# A nanobody against a DUF1858 domain

The target is a DUF1858 domain-containing protein from the Terrabacteria group, and the sequence used here may be just one domain of it. The site spans helices and loops, with hydrophobic side chains flanked by lysines.

Target sequence: MAISSKSKLREVLEDERAVAIIDEYIPGFVSNPELGPVAGMKMRVLLKFPQVGLPKEQIDEIIARLDALDAE

Starting nanobody (VHH): EVQLVESGGGLVQPGGSLRLSCAASGFSSGDDFMSWVRQAPGKGLEWVATINYGQNERDYVDSVKGRFTISRDNAKKSLYLQMNSLRAEDTAVYYCAKFNLGRGFKLYRGQGTLVTVSS

Co-folded model of the target and the binder:
Amino acid sequence: MAISSKSKLREVLEDERAVAIIDEYIPGFVSNPELGPVAGMKMRVLLKFPQVGLPKEQIDEIIARLDALDAE
Amino acid sequence: EVQLVESGGGLVQPGGSLRLSCAASGFSSGDDFMSWVRQAPGKGLEWVATINYGQNERDYVDSVKGRFTISRDNAKKSLYLQMNSLRAEDTAVYYCAKFNLGRGFKLYRGQGTLVTVSS
Repeated sequence: MAISSKSKLREVLEDERAVAIIDEYIPGFVSNPELGPVAGMKMRVLLKFPQVGLPKEQIDEIIARLDALDAE
Repeated sequence: EVQLVESGGGLVQPGGSLRLSCAASGFSSGDDFMSWVRQAPGKGLEWVATINYGQNERDYVDSVKGRFTISRDNAKKSLYLQMNSLRAEDTAVYYCAKFNLGRGFKLYRGQGTLVTVSS
């Protein structure tokens, strides 16, 4: 299936392109072994959690890049 | 210092309804997301629903969409889950949860409230 910011975390973690994008901004997030309970949440919701600690502009950039992966 | 206390569980027949409540303390009142997770007998934790402080971001696991509604009362620091059209597969201990997703990821949850859906 196509990957976007609306994809579940579980699906995002299976796509190497998406993992690479997230790793650029949030090193260590996608490799966290305790992500199991949130695997069913949409990536864009997870990115809005305050503890991510990124400026809104960077959050928007991640979302745009994820949404561009399968746009064409 | 985060404290979460769930209530409202019980025994209900398939097709019935329950409303779960959670009293939360130890949070700042900012844009904190709160969630419900559940653990069915013999299974791991499963995320059920989440809601942000502004209540304009709500999301649900596919199996409960259209049946469960998450809500919150920010003045009372309370979280709710309205569960309609309950099914046997919804039987689980339900936990009010907060995820700290920064470095040092941590799940905060209470003791849970048991929901049993049985004929």

Numbering runs sequentially along each chain and follows no antibody scheme. All structures and effects described here come from computation, and none has been measured experimentally.

In the starting model, the binder's Phe33, Phe99 and Leu101 gather around target Phe49, while its Trp47 and Thr50 lie against target Met41. Binder Glu57, Asp59 and Asp62 form salt bridges with target Lys48, Lys42 and Lys8, respectively. Each step makes one or more substitutions in the binder and is judged against the best design so far.

## CDR2 and the target lysines

The first step, p.Tyr53Gln in CDR2, is predicted to be neutral. Neither side chain makes a lasting contact with the target, so the interface probably has little to gain or lose here. Tyrosine stays.

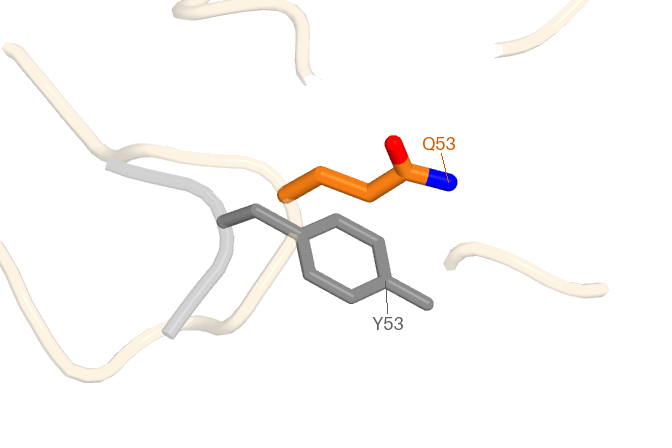
The p.Tyr53Gln substitution, with the old side chain in gray and the new one in orange; target residues, blue in close-ups, are too distant to appear here. Dashes in these pictures mark polar contacts in a single prediction; some don't hold up in repeat predictions, and the text doesn't count them.

The substitution p.Glu57Tyr, also in CDR2, is expected to reduce affinity and is dropped. Glutamate lies along target Lys48 and pairs with its charge, which a neutral phenol cannot do. The variant cannot be placed reliably on the target, so blaming the lost salt bridge is an inference.

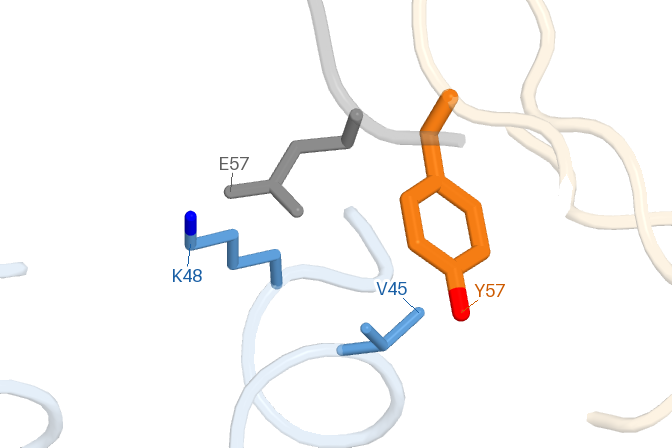
The p.Glu57Tyr substitution beside target Val45 and Lys48.

Two residues along, p.Asp59Ser underperforms in silico. Aspartate touches target Lys42 and forms a salt bridge with it, whereas serine is shorter and uncharged. Losing the charge is a plausible cause, although the variant's binding geometry is uncertain. Aspartate is retained.

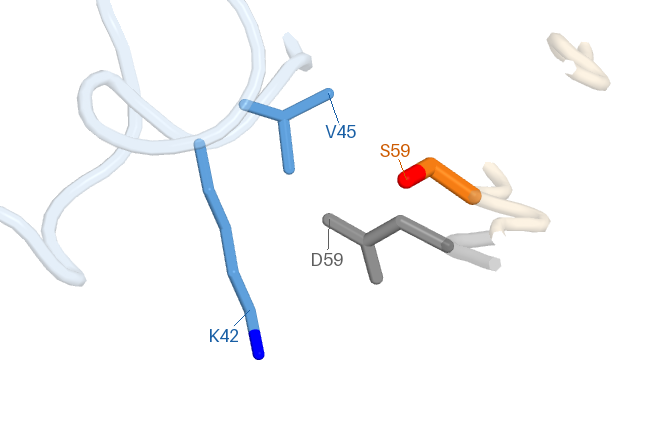
The p.Asp59Ser substitution with target Lys42 and Val45.

## CDR3 and its neighbors around target Phe49

In CDR3, p.Leu101Met is computed to make little difference. Leucine rests on target Phe49, and the longer, flexible methionine also reaches target Phe29, Leu46 and Gln51. Binder Gly102 gains a main-chain hydrogen bond to that glutamine too. The wider contact brings no clear benefit, and the substitution is not kept.

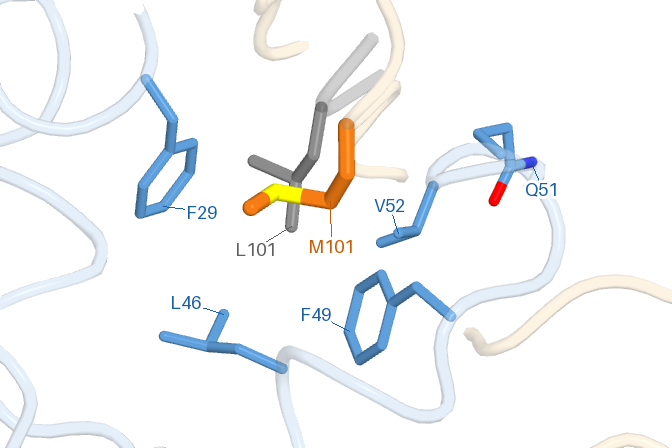
The p.Leu101Met substitution among target Phe29, Leu46, Phe49, Gln51 and Val52.

Across CDR1 and CDR2, p.Asp32Ala/p.Phe33Trp/p.Asp59Glu is predicted to be neutral and is set aside. Alanine gives up a glancing contact with target Pro50, while tryptophan covers target Lys48, Phe49 and Pro50 as phenylalanine does. Glu59 keeps the negative charge but trades the salt bridge to target Lys42 for contact with target Val45. Elsewhere, binder Thr50 reaches target Phe49, and binder Leu101 reaches target Leu46. Gains and losses may cancel, but this step cannot separate them.

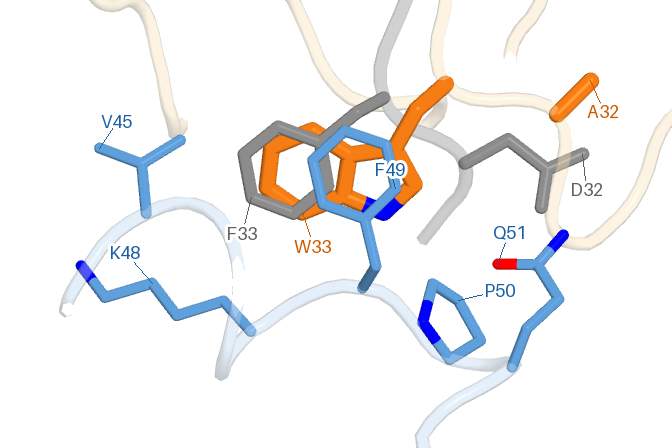
The p.Phe33Trp and p.Asp32Ala substitutions with target Val45, Lys48, Phe49, Pro50 and Gln51.

With p.Asn100Glu in CDR3, predicted affinity is essentially unchanged. Asparagine only grazes target Gln51, and the longer glutamate settles against it. Closer contact with this polar side chain seems to be worth little by itself, and asparagine stays.

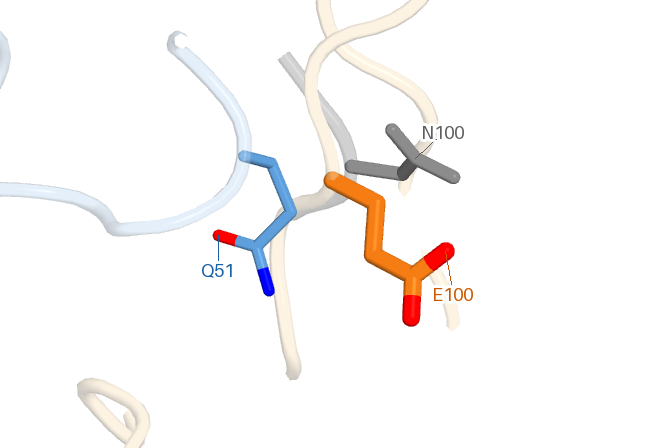
The p.Asn100Glu substitution next to target Gln51.

The combination p.Asp59Gly/p.Phe99Tyr/p.Gly102Met, in CDR2 and CDR3, is computed to be unfavorable and is discarded. It removes the acid paired with target Lys42, adds a hydroxyl to a ring that sits against target Pro37, Val38 and Phe49, and puts bulk near target Gln51. No trustworthy arrangement of the complex emerges. The lost charge is a suspect, given the serine result, but any of the three could contribute.

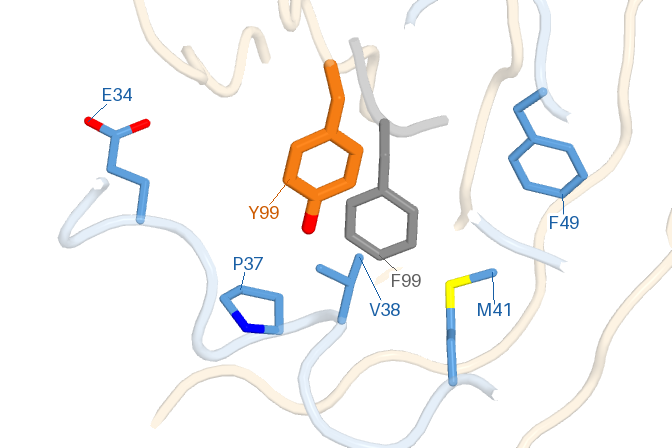
The p.Phe99Tyr substitution with target Glu34, Pro37, Val38, Met41 and Phe49.

On its own, p.Gly102Leu is predicted to be neutral. Where glycine just brushes target Gln51, leucine leans on both Gln51 and Val52, and binder Trp47 gains a main-chain hydrogen bond with target Pro37. This version of CDR3 apparently has room for a side chain without profiting from it, so glycine remains.

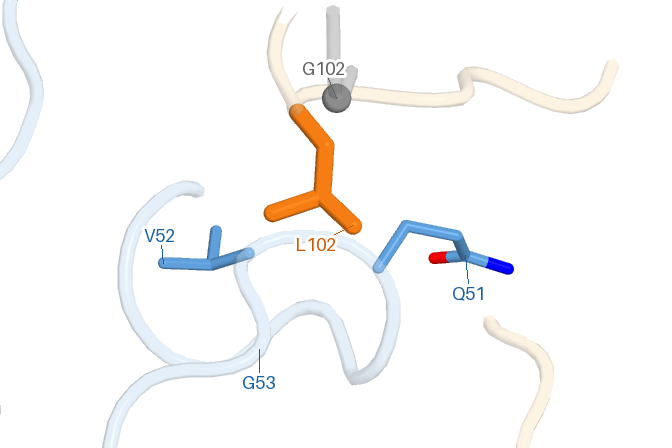
The p.Gly102Leu substitution beside target Gln51, Val52 and Gly53.

Next, p.Phe33Trp/p.Asn100Asp/p.Leu101Val, in CDR1 and CDR3, is expected to enhance affinity. The larger ring of Trp33 keeps target Lys48 and Phe49 and exchanges Pro50 for Val45. Asp100 sits more firmly against target Gln51, Val101 still meets target Phe49, and the backbone hydrogen bond between binder Trp47 and target Pro37 appears again. A broad indole and a compact valine may fit better together around target Phe49, though no single substitution can take the credit. All three are carried forward.

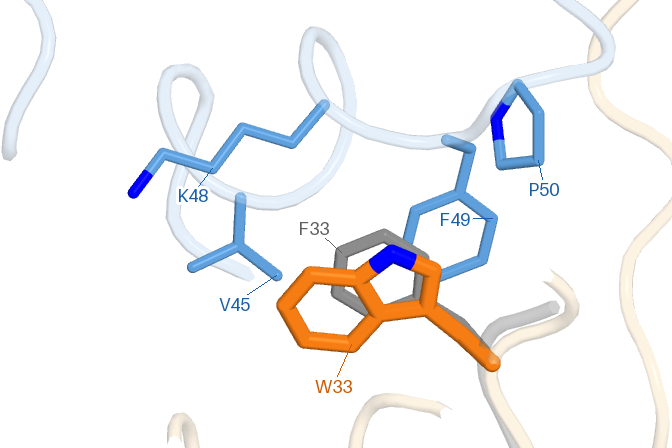
The p.Phe33Trp substitution against target Val45, Lys48, Phe49 and Pro50.

## The outer parts of CDR1 and CDR2

In CDR1, p.Gly30Ser is expected neither to help nor to hurt. Neither residue engages the target consistently, and the loop seems indifferent to a small polar side chain. The best design so far keeps its glycine.

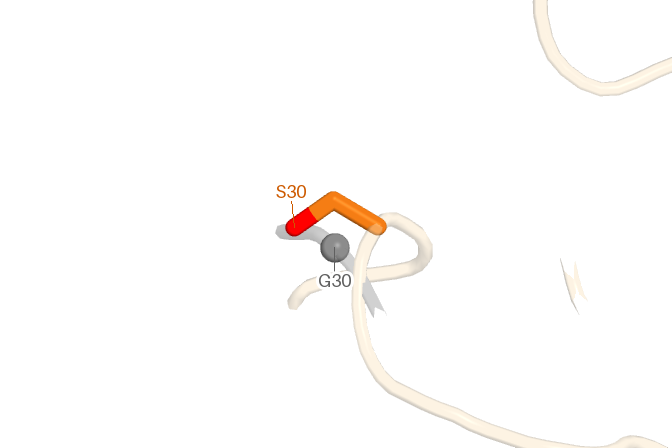
The p.Gly30Ser substitution, with no target residue near enough to draw.

Repeated in the new background, p.Tyr53Gln is again predicted to be neutral and is not adopted. Even with the neighboring loops altered, neither tyrosine nor glutamine finds a stable partner on the target.

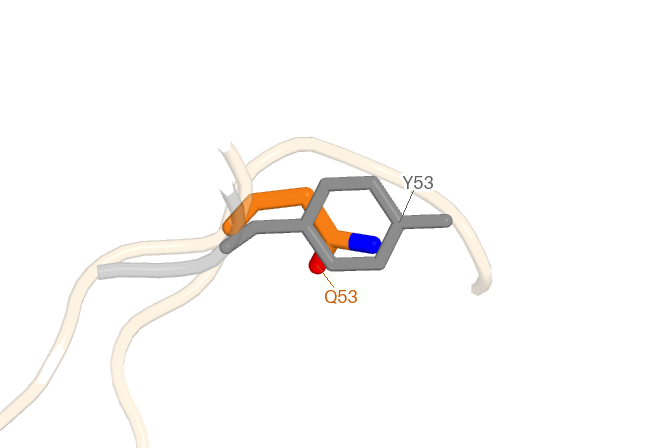
The p.Tyr53Gln substitution, with no target residue within drawing range.

## CDR3 along the target's loops and hydrophobic patch

The CDR3 substitution p.Gly104His outperforms the best design so far by a wide margin in silico and is carried forward. Its own contacts do not explain this, since histidine, like glycine, only skims target Asn32. The difference appears at binder Val101, which now reaches target Phe29 and Leu46 and forms a backbone-to-backbone hydrogen bond with target Val52. Replacing a flexible glycine may favor a loop shape that seats the valine more deeply.

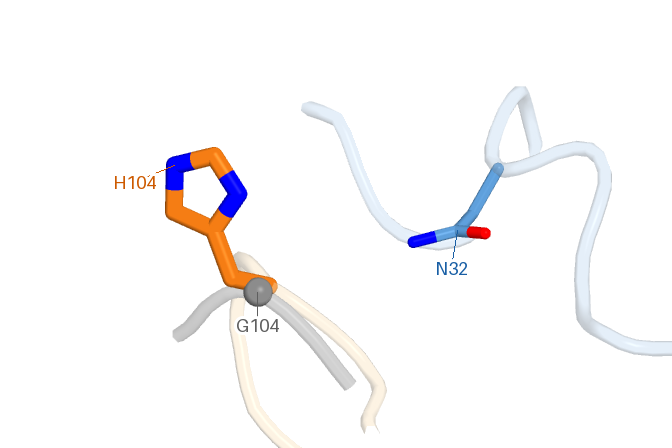
The p.Gly104His substitution near target Asn32.

Next door, p.Phe105Val is predicted to be strongly deleterious and is rejected. The ring spans target Glu34, Leu35 and Val38, whereas valine reaches only Glu34, adding a backbone hydrogen bond there. Binder Asp32 also loses its hydrogen bond to target Gln51, and binder Leu45 and Thr50 part from target Pro37 and Met41, respectively. A new contact from binder Phe99 to target Pro37 and a hydrogen bond from binder Asp100 to target Gln51 do not compensate. The large ring probably both covers nonpolar surface and steadies the wider interface.

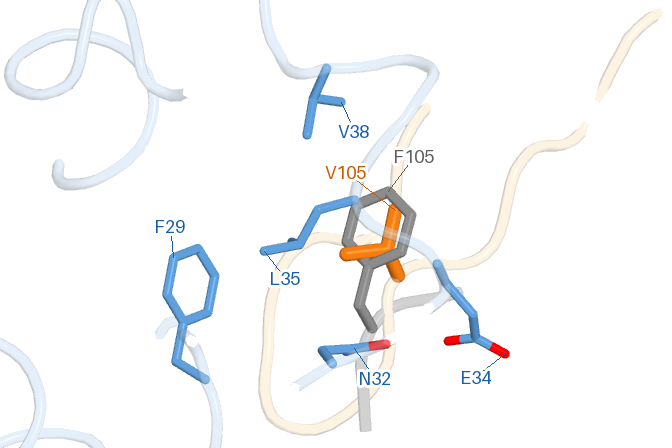
The p.Phe105Val substitution with target Phe29, Asn32, Glu34, Leu35 and Val38.

Taken together, p.Trp33Phe/p.Phe99Ile/p.Phe105Val is expected to hurt and is not kept. Phe33 retains the tryptophan's partners and adds target Pro50. Ile99, however, holds only target Val38, losing Met41 and Phe49, and Val105 again holds only target Glu34. Binder Asp59 and Asp100 gain hydrogen bonds, while binder Trp47 loses its bond to target Pro37. Thinner hydrophobic coverage by CDR3 is the likely cost, though the contacts do not show why the penalty is smaller than for p.Phe105Val alone.

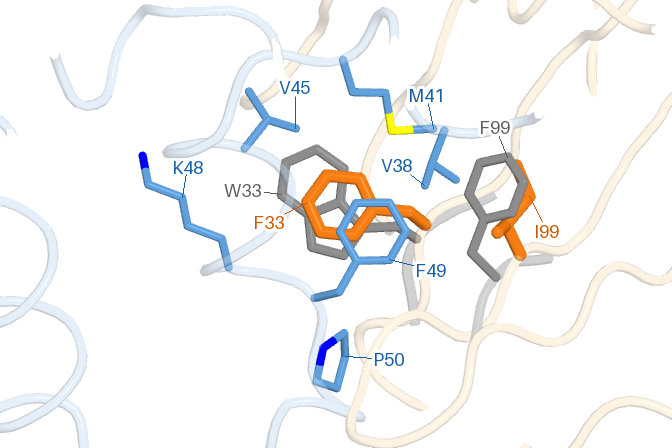
The p.Trp33Phe and p.Phe99Ile substitutions with target Val38, Met41, Val45, Lys48, Phe49 and Pro50.

At the base of CDR3, p.Phe99Leu is computed to be favorable and joins the best design so far. Leucine keeps the ring's partners, target Val38, Met41 and Phe49, while binder Val101 loses its packing against target Val52 but keeps the hydrogen bond. These contacts do not account for the gain. Leucine may simply fit more comfortably than a rigid ring, while reaching surface that the beta-branched isoleucine misses.

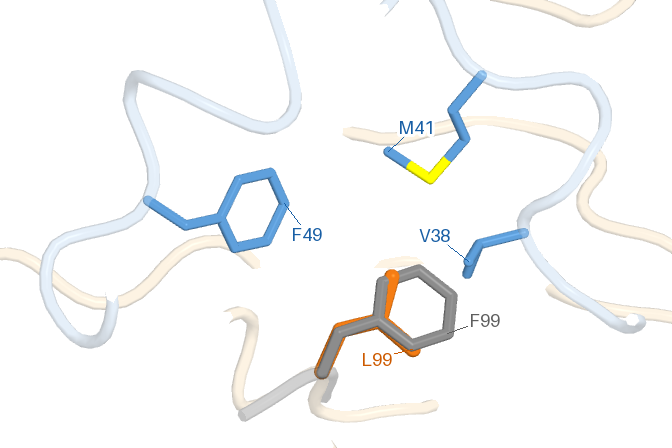
The p.Phe99Leu substitution among target Val38, Met41 and Phe49.

The step p.Asp31Ser/p.Trp33Phe/p.Val101Met, in CDR1 and CDR3, is expected to reduce affinity sharply and is discarded. Serine loses the aspartate's contact with target Pro50, and Phe33 shifts from target Val45 to Pro50. Met101 still touches target Phe29, Leu46 and Phe49 but lacks valine's main-chain hydrogen bond to target Val52. Together with the earlier neutral methionine, this suggests that reaching these hydrophobic residues is not enough without the backbone pairing, although the CDR1 substitutions may share the blame.

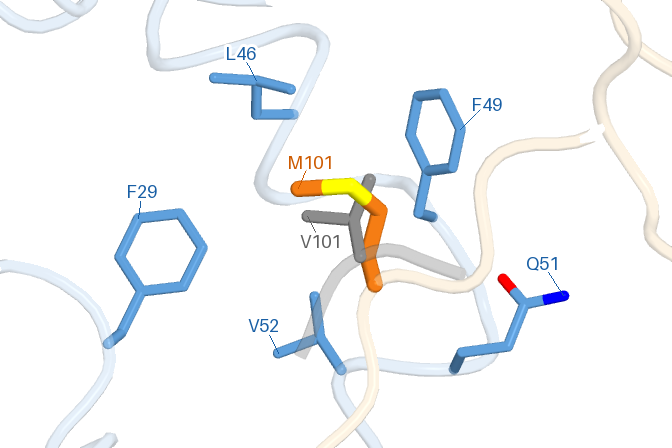
The p.Val101Met substitution with target Phe29, Leu46, Phe49, Gln51 and Val52.

Adding a methyl group through p.Gly102Ala is computed to be highly unfavorable, so glycine stays. It lies lightly against target Ile26, Phe29, Gln51 and Val52. Alanine presses on Gln51 alone, and binder Val101 loses target Phe29, Leu46 and its hydrogen bond to Val52. Leucine is tolerated here in the starting design, so the need for glycine probably arises only once the loop sits closer, where space or backbone angles may exclude a side chain.

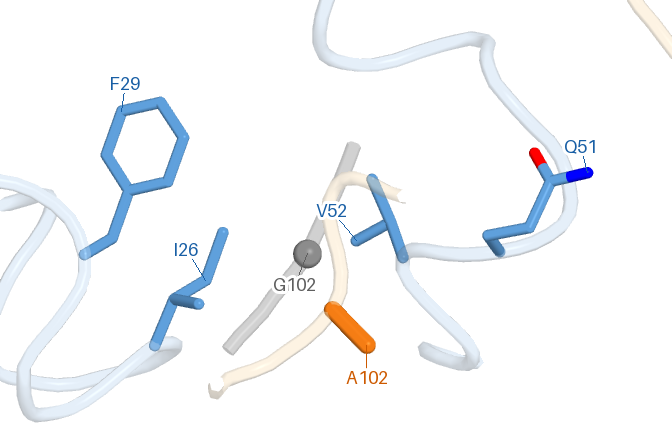
The p.Gly102Ala substitution beside target Ile26, Phe29, Gln51 and Val52.

## CDR2 beside target Lys42

Back in CDR2, p.Asp59Val underperforms in silico and is dropped. Valine exchanges the salt bridge with target Lys42 for a nonpolar contact with target Val45. Binder Trp33 moves from that valine to target Pro50, and binder Thr50 and Leu99 both lose target Met41. Every variant without an acid at position 59 fares worse, while the one with glutamate holds level, which suggests that negative charge matters here.

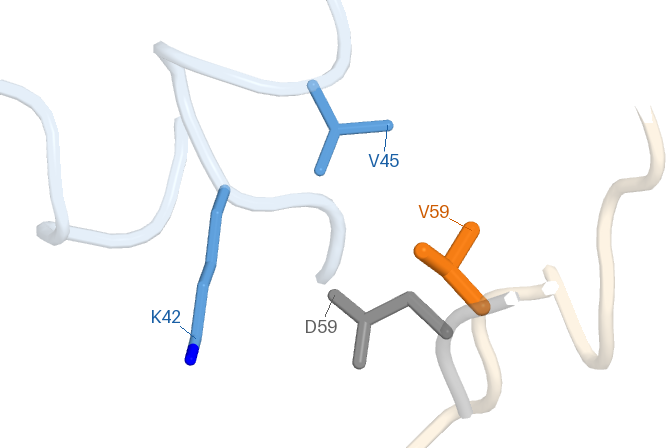
The p.Asp59Val substitution with target Lys42 and Val45.

## The whole interface

The best design overall carries p.Phe33Trp/p.Phe99Leu/p.Asn100Asp/p.Leu101Val/p.Gly104His. It far outperforms the starting nanobody in silico, and its interface is modelled with confidence.

Final sequence: EVQLVESGGGLVQPGGSLRLSCAASGFSSGDDWMSWVRQAPGKGLEWVATINYGQNERDYVDSVKGRFTISRDNAKKSLYLQMNSLRAEDTAVYYCAKLDVGRHFKLYRGQGTLVTVSS

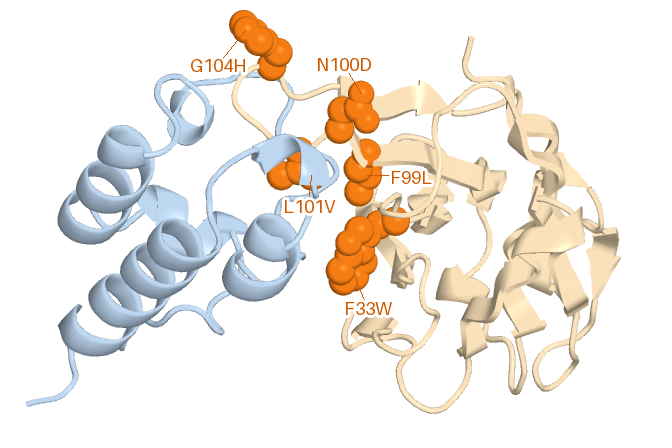
The final complex, with the target in pale blue, the binder in pale orange and the side chains that differ from the start as orange spheres.

The predictions favor a binder that covers target Val38, Met41 and Phe49 with closely fitting hydrophobic side chains. On the binder, that means leucine at 99, a large ring at 105, and Trp33 with Val101, a pair whose benefit is seen only together with Asp100. They also favor a CDR3 whose backbone pairs with target Val52, supported by histidine at 104 and glycine at 102. At the rim, they favor acids at binder positions 57 and 59, facing target Lys48 and Lys42.

The changes to avoid, by the same predictions, are removing either acid, shrinking binder Phe105, and adding a side chain at 102 once CDR3 is closely seated. The substitutions tried at binder positions 30 and 53 offer no computed gain, and extra contact alone is a poor guide to predicted affinity.